The target was a protein from Marivivens containing a C-type lysozyme inhibitor domain, and the binder was a 125-residue nanobody.

Target sequence: MRIAAALLALLPATGQAAGLSHSIYICDREIKLDVVYVQSDGPDQAIVMAEGHIAMLSAVPSSEGKRYRNSPVASDYVWWVKDREAMLGWYDAATGNEAVVYQSCNRVSTE

Starting nanobody: QVQLVESGGGLVQTGGSLRLSCAASGRTSSVNIMGWFRQAPGKEREFVSSIMWKRGFAFYANSVKGRFTISRDNAKNTVYLQMNSLKAEDTAVYYCAAGNVGPGTVNSEDIYSYWGQGTQVTVSS

The predicted pose of the binder on its target:
């Protein structure tokens, strides 16, 4: 009489690579912005390449569209997206003021 | 030319709530941002909140974040300011303002070409 003990091995779920998508926006004065959206186990992120800088911004609650920003303790860009439309802003932590950098960005491709 | 008419001001106790409204009329397509400033007695007028008209992106002064919420109804050409958890320091004349933002600070009075007459908000203990 054979007793087969079936060991149910819990295979670790292989982690899936973070979802990346690259979108190109044409903004005010025909300026091109590259944005990489990152989805992972944490908050979604947007990597925005603007004005010669690269900013990594995290999704925050927004009543319309999606808003990406860093903590308000430091100055940085703010990226707001609704459908194919977007706006690039700047938060000045020293004053608490926000400014518009590009008020009208439109997505022209996703890679 | 844009005309702005505020309403909803009044007397309320500390911790209470008020909702301000600002109805816009005239050439409202000539503006892309609307919002609120306030002036307490003896103080300079200060930015409270504004919203990009078409896109709905909202801005808040640090002193009101988490307590005040700005919204708009494009069909009625109206912007609203929901003020919760009111404090004595919120006592002021509240002015509706409308203007055009390009590159630049949204908190600056310079971008707001049109102003209402103001509505008094008084927060008593």
């Amino acid at each position: 009489m054979r007793i087969a003990a079936a060991l149910l091995a819990l295979l670790p779920a292989t982690g899936q690579a973070a979802g990346l998508s690259h979108s190109i926006y044409i903004c005010d004065r025909e300026i091109k912005l590259d944005v990489v959206y990152v989805q992972s186990d944490g908050p979604d992120q947007a990597i925005v390449m603007a004005e010669g800088h690269i900013a990594m911004l995290s999704a925050v609650p927004s009543s319309e569209g999606k808003r990406y920003r860093n903590s308000p303790v430091a100055s940085d860009y703010v990226w707001w997206v609704k459908d194919r439309e977007a706006m690039l802003g700047w938060y000045d932590a020293a004053t608490g003021n926000e400014a518009v950098v590009y008020q009208s960005c439109n997505r022209v491709s996703t890679e | 030319q844009v005309q702005l008419v505020e309403s909803g001001g009044g007397l309320v106790q500390t911790g209470g709530s008020l909702r301000l409204s600002c109805a816009a009329s005239g050439r409202t397509s000539s503006v892309n941002i609307m919002g609120w400033f306030r002036q307490a007695p003896g103080k300079e007028r200060e930015f409270v909140s504004s919203i990009m008209w078409k896109r709905g992106f909202a801005f808040y002064a640090n002193s009101v974040k988490g307590r005040f919420t700005i919204s708009r109804d494009n069909a009625k050409n109206t912007v609203y300011l929901q003020m919760n958890s009111l404090k004595a320091e919120d006592t002021a004349v509240y002015y509706c303002a409308a203007g055009n933002v390009g590159p630049g600070t949204v908190n600056s009075e310079d971008i707001y070409s049109y102003w209402g007459q103001g509505t008094q908000v008084t927060v008593s203990s």

The site lay mainly on target strands, where Trp80, Met87, Trp90 and Val100 sat among polar residues such as Lys82, Glu85, Asp92, Asn97 and Glu98. Loops contributed Glu64 and Gln103. Numbering is sequential along each chain, with no antibody scheme applied.

All structures and outcomes came from computed predictions, not from experiments. Each candidate was built on, and compared with, the best design so far, called the baseline.

## Candidate 1: G104Y

Within the binder's CDR3, G104Y left predicted affinity about unchanged. Tyr104 kept glycine's backbone hydrogen bond to target Val100, packed against Val101 and Tyr102, and hydrogen-bonded to Glu51. However, binder Val106 lost its hold on target Glu98, which may have offset the gains. Gly104 stayed.

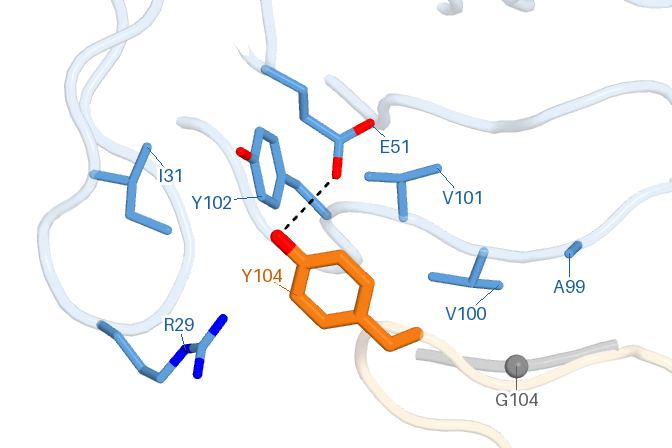
G104Y beside target Glu51, Val100, Val101 and Tyr102, with the old side chain gray, the new one orange and target residues blue. Only one of the repeated predictions is pictured each time, with dashes for its possible hydrogen bonds; the description keeps to bonds found in a majority of the models.

## Candidate 2: N107Y

The binder bearing N107Y in CDR3 was predicted to stick less well than the baseline. Asn107 had hydrogen-bonded to target Asn97 and the Glu98 backbone, whereas the variant could not be placed reliably. A bulky ring may have fitted poorly where the small amide had sat.

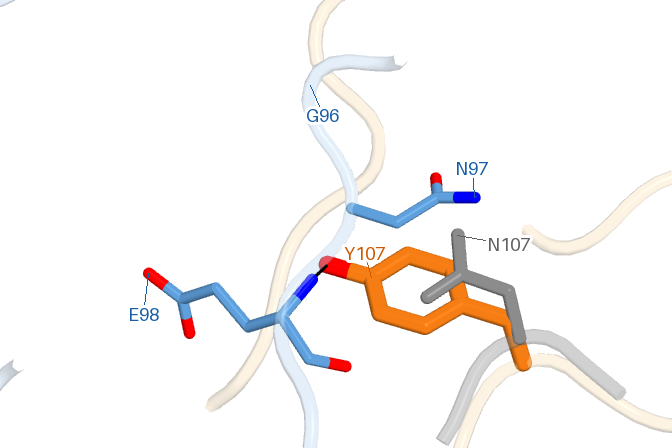
N107Y near target Gly96, Asn97 and Glu98.

## Candidate 3: F57L

When F57L was modeled, the complex was destabilized. Phe57 in CDR2 had rested on target Trp80 and Met87, and the leucine variant's binding mode was uncertain. Leucine is also hydrophobic, so this patch probably favored the broad, flat face of a ring.

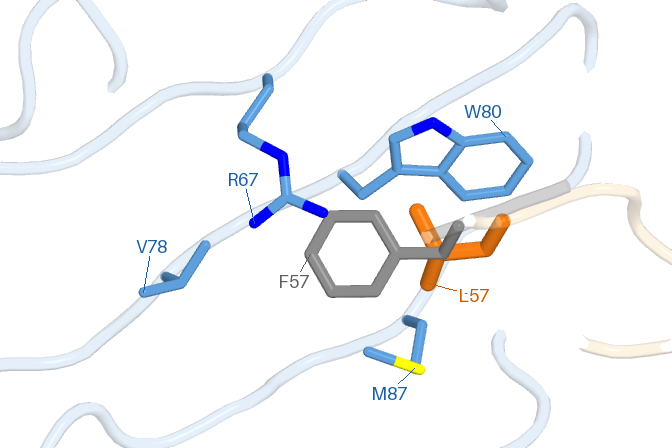
F57L near target Trp80 and Met87.

## Candidate 4: N32W

The N32W variant's predicted affinity appeared lower than the baseline's. Asn32 in CDR1 had hydrogen-bonded to target Gln103. No dependable complex emerged with tryptophan, which may have been too large for the space.

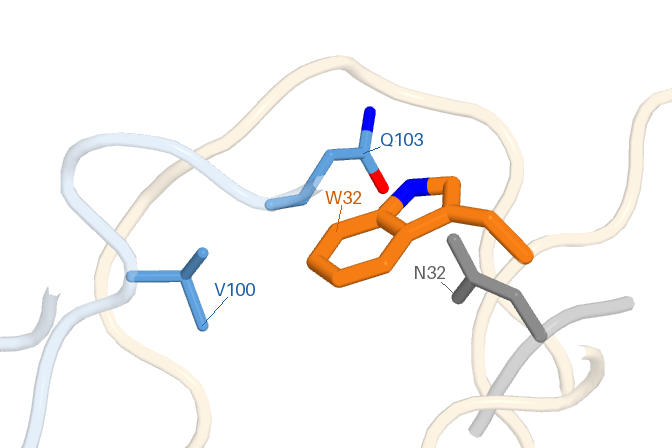
N32W near target Val100 and Gln103.

## Candidate 5: F59T

F59T was a probable impairment to predicted binding. Phe59 in CDR2 had lain against target Met87 and Glu98, while the variant's position was unresolved. Small, polar threonine presumably covered too little of that surface.

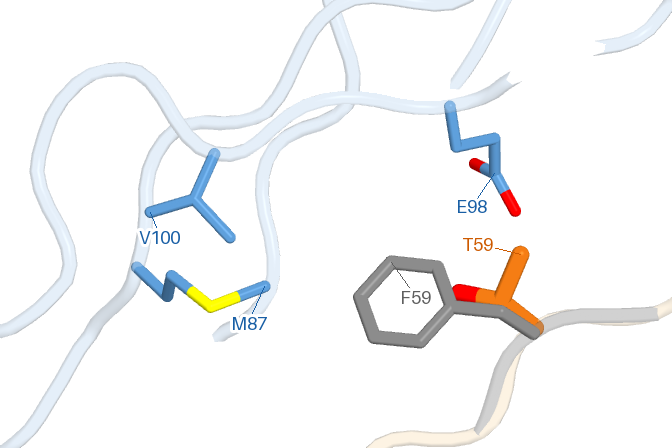
F59T laid onto the earlier design's pose, near target Met87, Glu98 and Val100.

## Candidate 6: T105Y

Predicted binding after T105Y was far better than the baseline's. Thr105 in CDR3 had packed only against target Asn97. Tyrosine spread across Asp92, Asn97, Glu98 and Ala99 and hydrogen-bonded to Asp92. The ring seemed to fill an underused surface, outweighing the loss of binder Asn107's hydrogen bonds. This became the baseline.

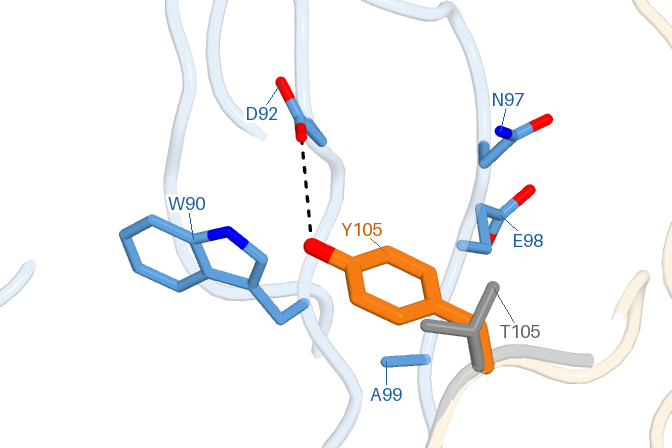
T105Y among target Trp90, Asp92, Asn97, Glu98 and Ala99.

## Candidate 7: P103S

The P103S change in CDR3 increased predicted affinity. Proline had only grazed target Val100 and Val101, whereas serine settled against Val101. Binder Arg55 gained a hydrogen bond to target Gln103, while binder Asn32 and Tyr105 lost theirs to Gln103 and Asp92, respectively. Removing proline's backbone constraint may have let the loop seat better. Ser103 was carried forward.

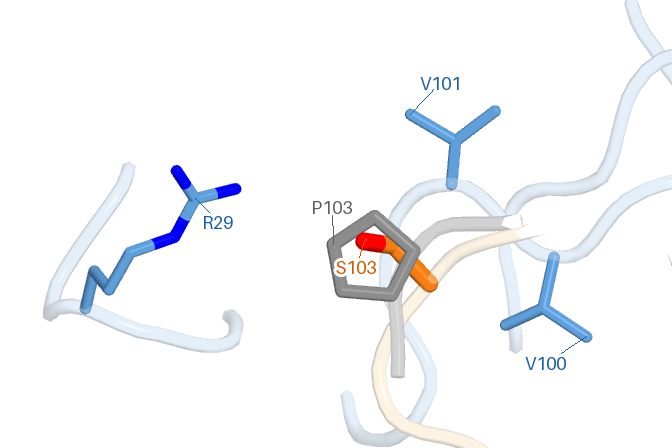
P103S near target Val100 and Val101.

## Candidate 8: F59Y, G104A, Y105F

The binder bearing F59Y, G104A and Y105F was predicted to stick far less well than the baseline. Phe59 had covered target Trp80, Met87 and Glu98, Gly104 had paired with the Val100 backbone, and Tyr105 had lain over Asp92 and Asn97 to Ala99. The variant had no trustworthy placement. Each mutation was chemically modest, and none could be blamed individually.

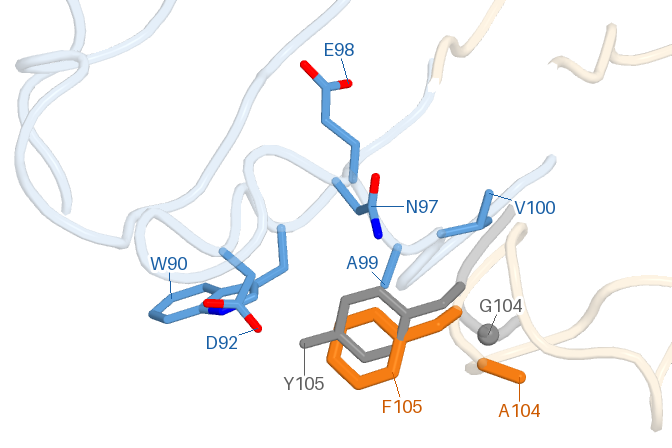
Y105F and G104A near target Trp90, Asp92 and Asn97 to Val100.

## Candidate 9: R55M, G102R, Y105W

When R55M, G102R and Y105W were modeled together, the complex was stabilized. In CDR2, Met55 packed against target Lys82 and Glu85, giving up arginine's salt bridge to Glu85 and hydrogen bonds to Gln103. In CDR3, Arg102 made a backbone hydrogen bond to target Gln103, which glycine had only brushed. Trp105 kept tyrosine's packing partners and also reached target Trp90. The larger ring plausibly helped, but its share was not isolated. All three mutations entered the baseline.

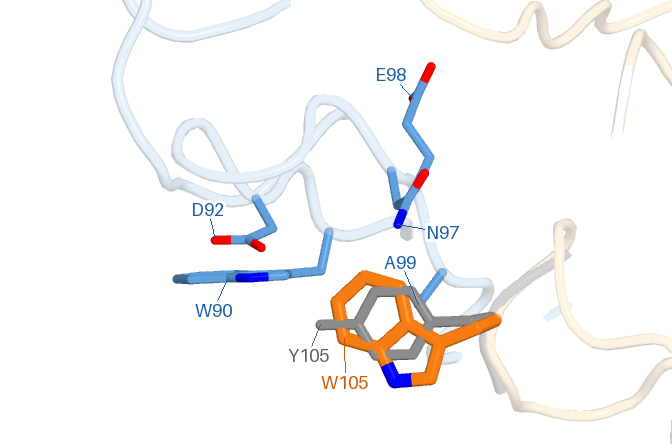
Y105W among target Trp90, Asp92, Asn97, Glu98 and Ala99.

## Candidate 10: S103Y

The S103Y variant's predicted affinity seemed level with the baseline's. Tyrosine leaned on target Val101, which serine by then touched only lightly. Binder Arg102 traded its backbone bond with target Gln103 for a salt bridge to Asp28. The extra bulk brought no evident benefit, and Ser103 stayed.

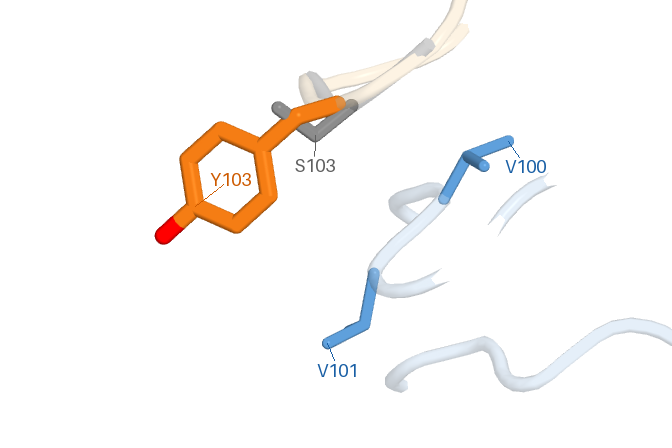
S103Y near target Val100 and Val101.

## Candidate 11: M55R

M55R, a reversion, was a probable wash for predicted binding. Arginine still packed against target Glu85, exchanging methionine's Lys82 contact for hydrogen bonds to the backbones of Ala86 and Gln103. Either long side chain served, suggesting that the preceding gain came mainly from position 102, 105 or both. Met55 was retained.

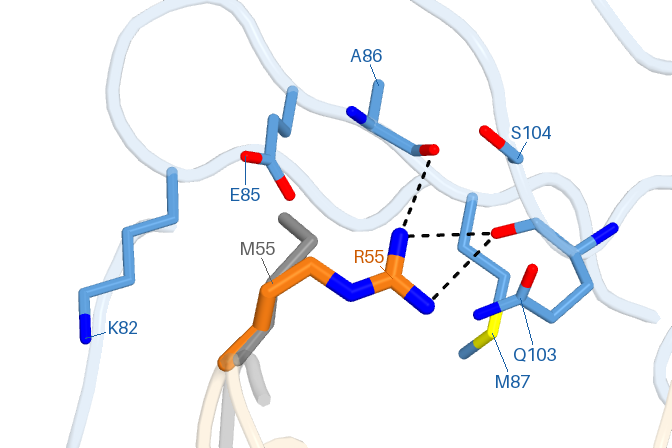
M55R near target Lys82, Glu85, Ala86 and Gln103.

## Candidate 12: N32Y

Predicted binding after N32Y was worse than the baseline's. Tyrosine pressed against target Gln103, with which Asn32 now had little contact. Binder Val101 lost its packing on target Val100, and binder Arg102 its backbone bond to Gln103. Together with N32W, this suggested that a large ring here crowded the neighboring interface.

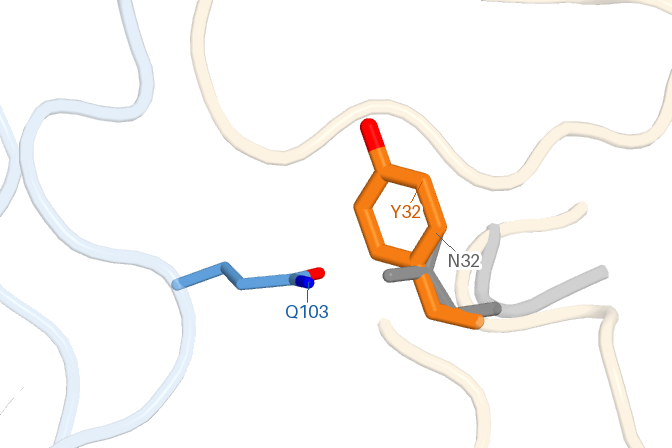
N32Y beside target Gln103.

## Candidate 13: F59I

The F59I change made little difference to predicted affinity. Isoleucine kept the contact with target Glu98 but not those with Trp80 and Met87. Its hydrophobic bulk may have sufficed where threonine's had not, although threonine was tried on an earlier, lower-ranked baseline. Phe59 stayed.

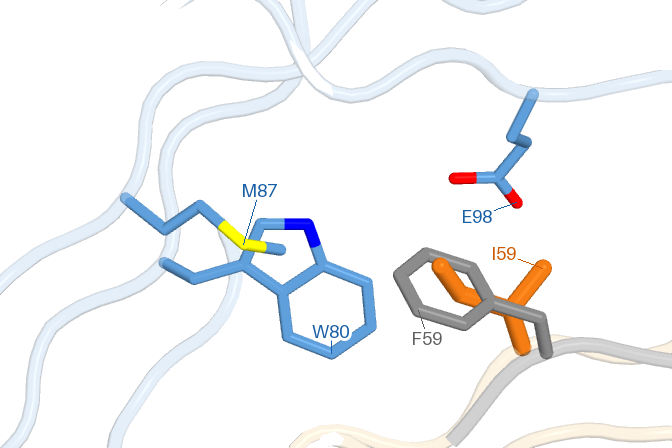
F59I near target Trp80, Met87 and Glu98.

## Candidate 14: G56P

The binder bearing G56P in CDR2 was expected to stick less well than the baseline. Proline packed against target Glu64, which glycine had only skimmed. Yet binder Met52 and Arg102 lost contacts with target Gln103, and binder Phe57 lost Lys82. Proline's rigidity probably reshaped the loop and displaced its neighbors.

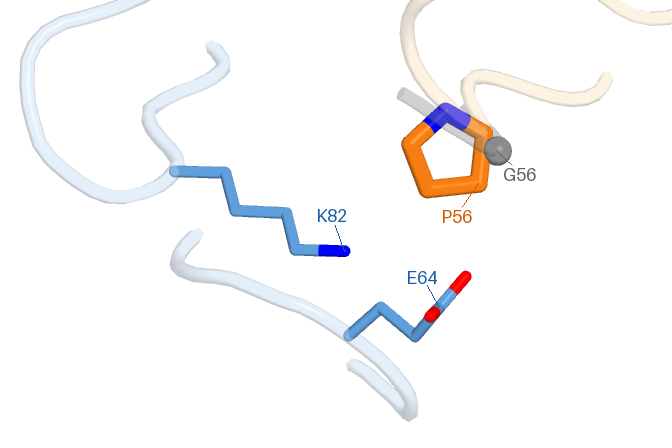
G56P near target Glu64 and Lys82.

## Candidate 15: M55E, F57M, F59K

When M55E, F57M and F59K were modeled together, the complex was greatly destabilized. Met55 had contacted target Lys82 and Glu85, and the phenylalanines had shared Trp80 and Met87. The variant could not be positioned with confidence. Possible causes included an acid beside target Glu85, the lost ring at 57 and a charge near hydrophobic surface at 59, but these were not separated.

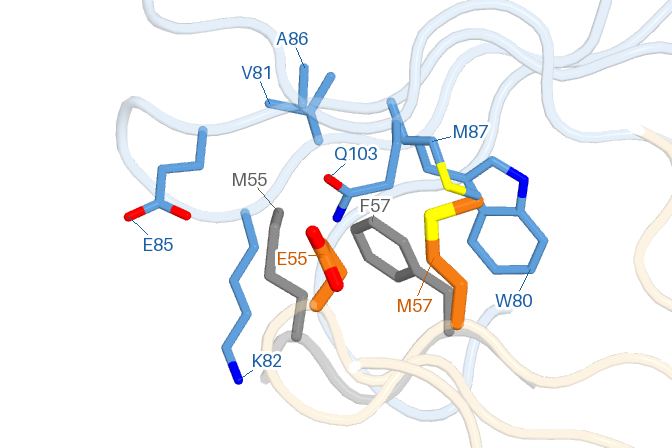
F57M and M55E laid onto the earlier design's pose, near target Trp80, Lys82, Glu85 and Met87.

## Candidate 16: F59W

The F59W variant's predicted affinity appeared to match the baseline's. Tryptophan kept target Met87 and Glu98, swapped Trp80 for Val100, and hydrogen-bonded to Glu98. The position seemed to accept several sizeable hydrophobic shapes without rewarding a bigger ring, and Phe59 remained.

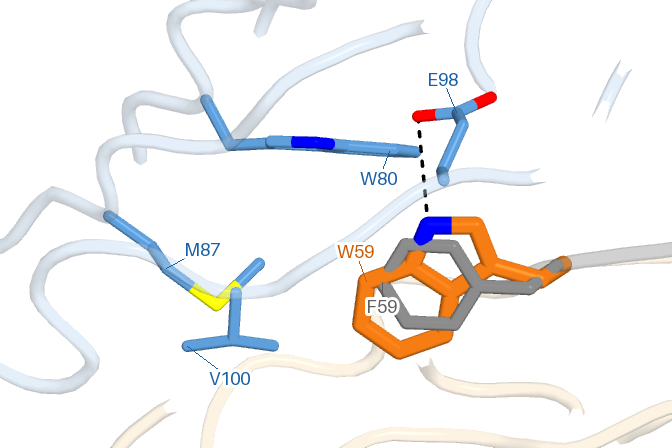
F59W near target Trp80, Met87, Glu98 and Val100.

## Candidate 17: K54D

K54D in CDR2 was probably neutral for predicted binding. Lys54 had formed a salt bridge with target Glu85, while aspartate made only glancing contact with Lys82. The bridge apparently contributed little, as is common for charge pairs exposed to water. Lys54 was kept.

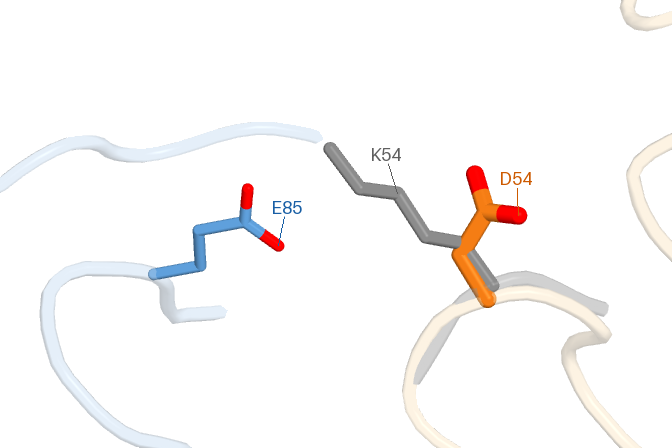
K54D near target Glu85.

## Candidate 18: S103G

Predicted binding after S103G was on par with the baseline's. Serine had lightly touched target Val100 and Val101, and glycine grazed only Val100. Binder Arg102 lost its backbone bond to target Gln103 without apparent cost. With serine, tyrosine and glycine comparable, the benefit of P103S likely came from removing proline. Ser103 stayed.

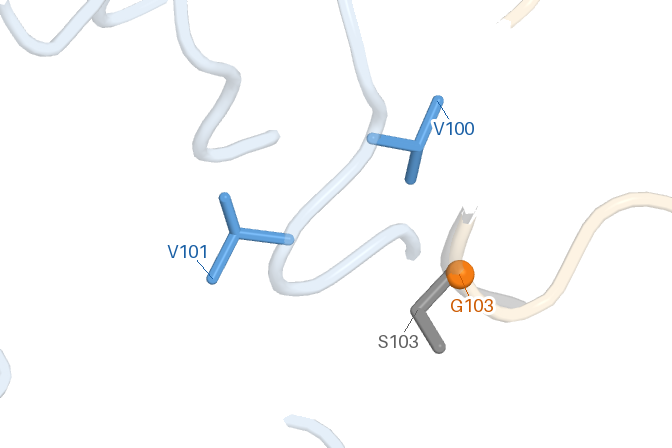
S103G near target Val100 and Val101.

## The overall best

Candidate 9 was the best design, with far better predicted binding than the start and a confidently modeled interface. Relative to the start, it carried R55M, G102R, P103S and T105W.

Final nanobody: QVQLVESGGGLVQTGGSLRLSCAASGRTSSVNIMGWFRQAPGKEREFVSSIMWKMGFAFYANSVKGRFTISRDNAKNTVYLQMNSLKAEDTAVYYCAAGNVRSGWVNSEDIYSYWGQGTQVTVSS

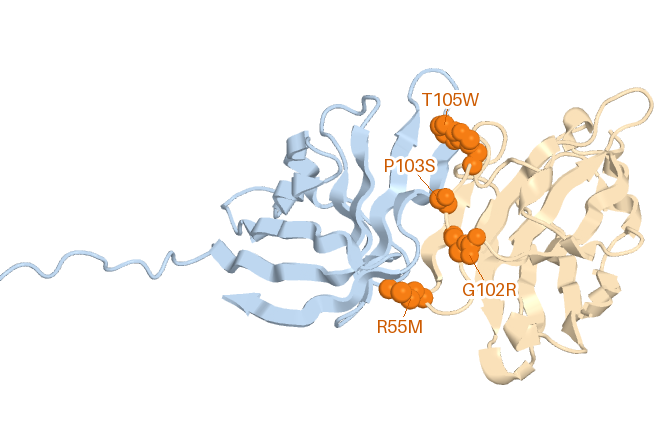
The final complex, with the target pale blue, the binder pale orange and side chains that differ from the start as orange spheres.

## What the target wants

The predictions favored a large aromatic at binder position 105, lying over target Asp92 and Asn97 to Ala99 and, as tryptophan, reaching Trp90. Beside it, binder Gly104 and Val106 paired with the backbones of target Val100 and Glu98. In CDR2, the predictions favored phenylalanine at 57, against target Trp80 and Met87, and a sizeable hydrophobic residue at 59. Binder position 55 accepted methionine or arginine, position 103 accepted serine, tyrosine or glycine, and the salt bridge from Lys54 was dispensable.

The predictions disfavored large rings at binder positions 32 and 107, proline at 56 and 103, leucine at 57 and threonine at 59. Both combinations that fared far worse also warrant avoiding, although their individual mutations remained unassessed.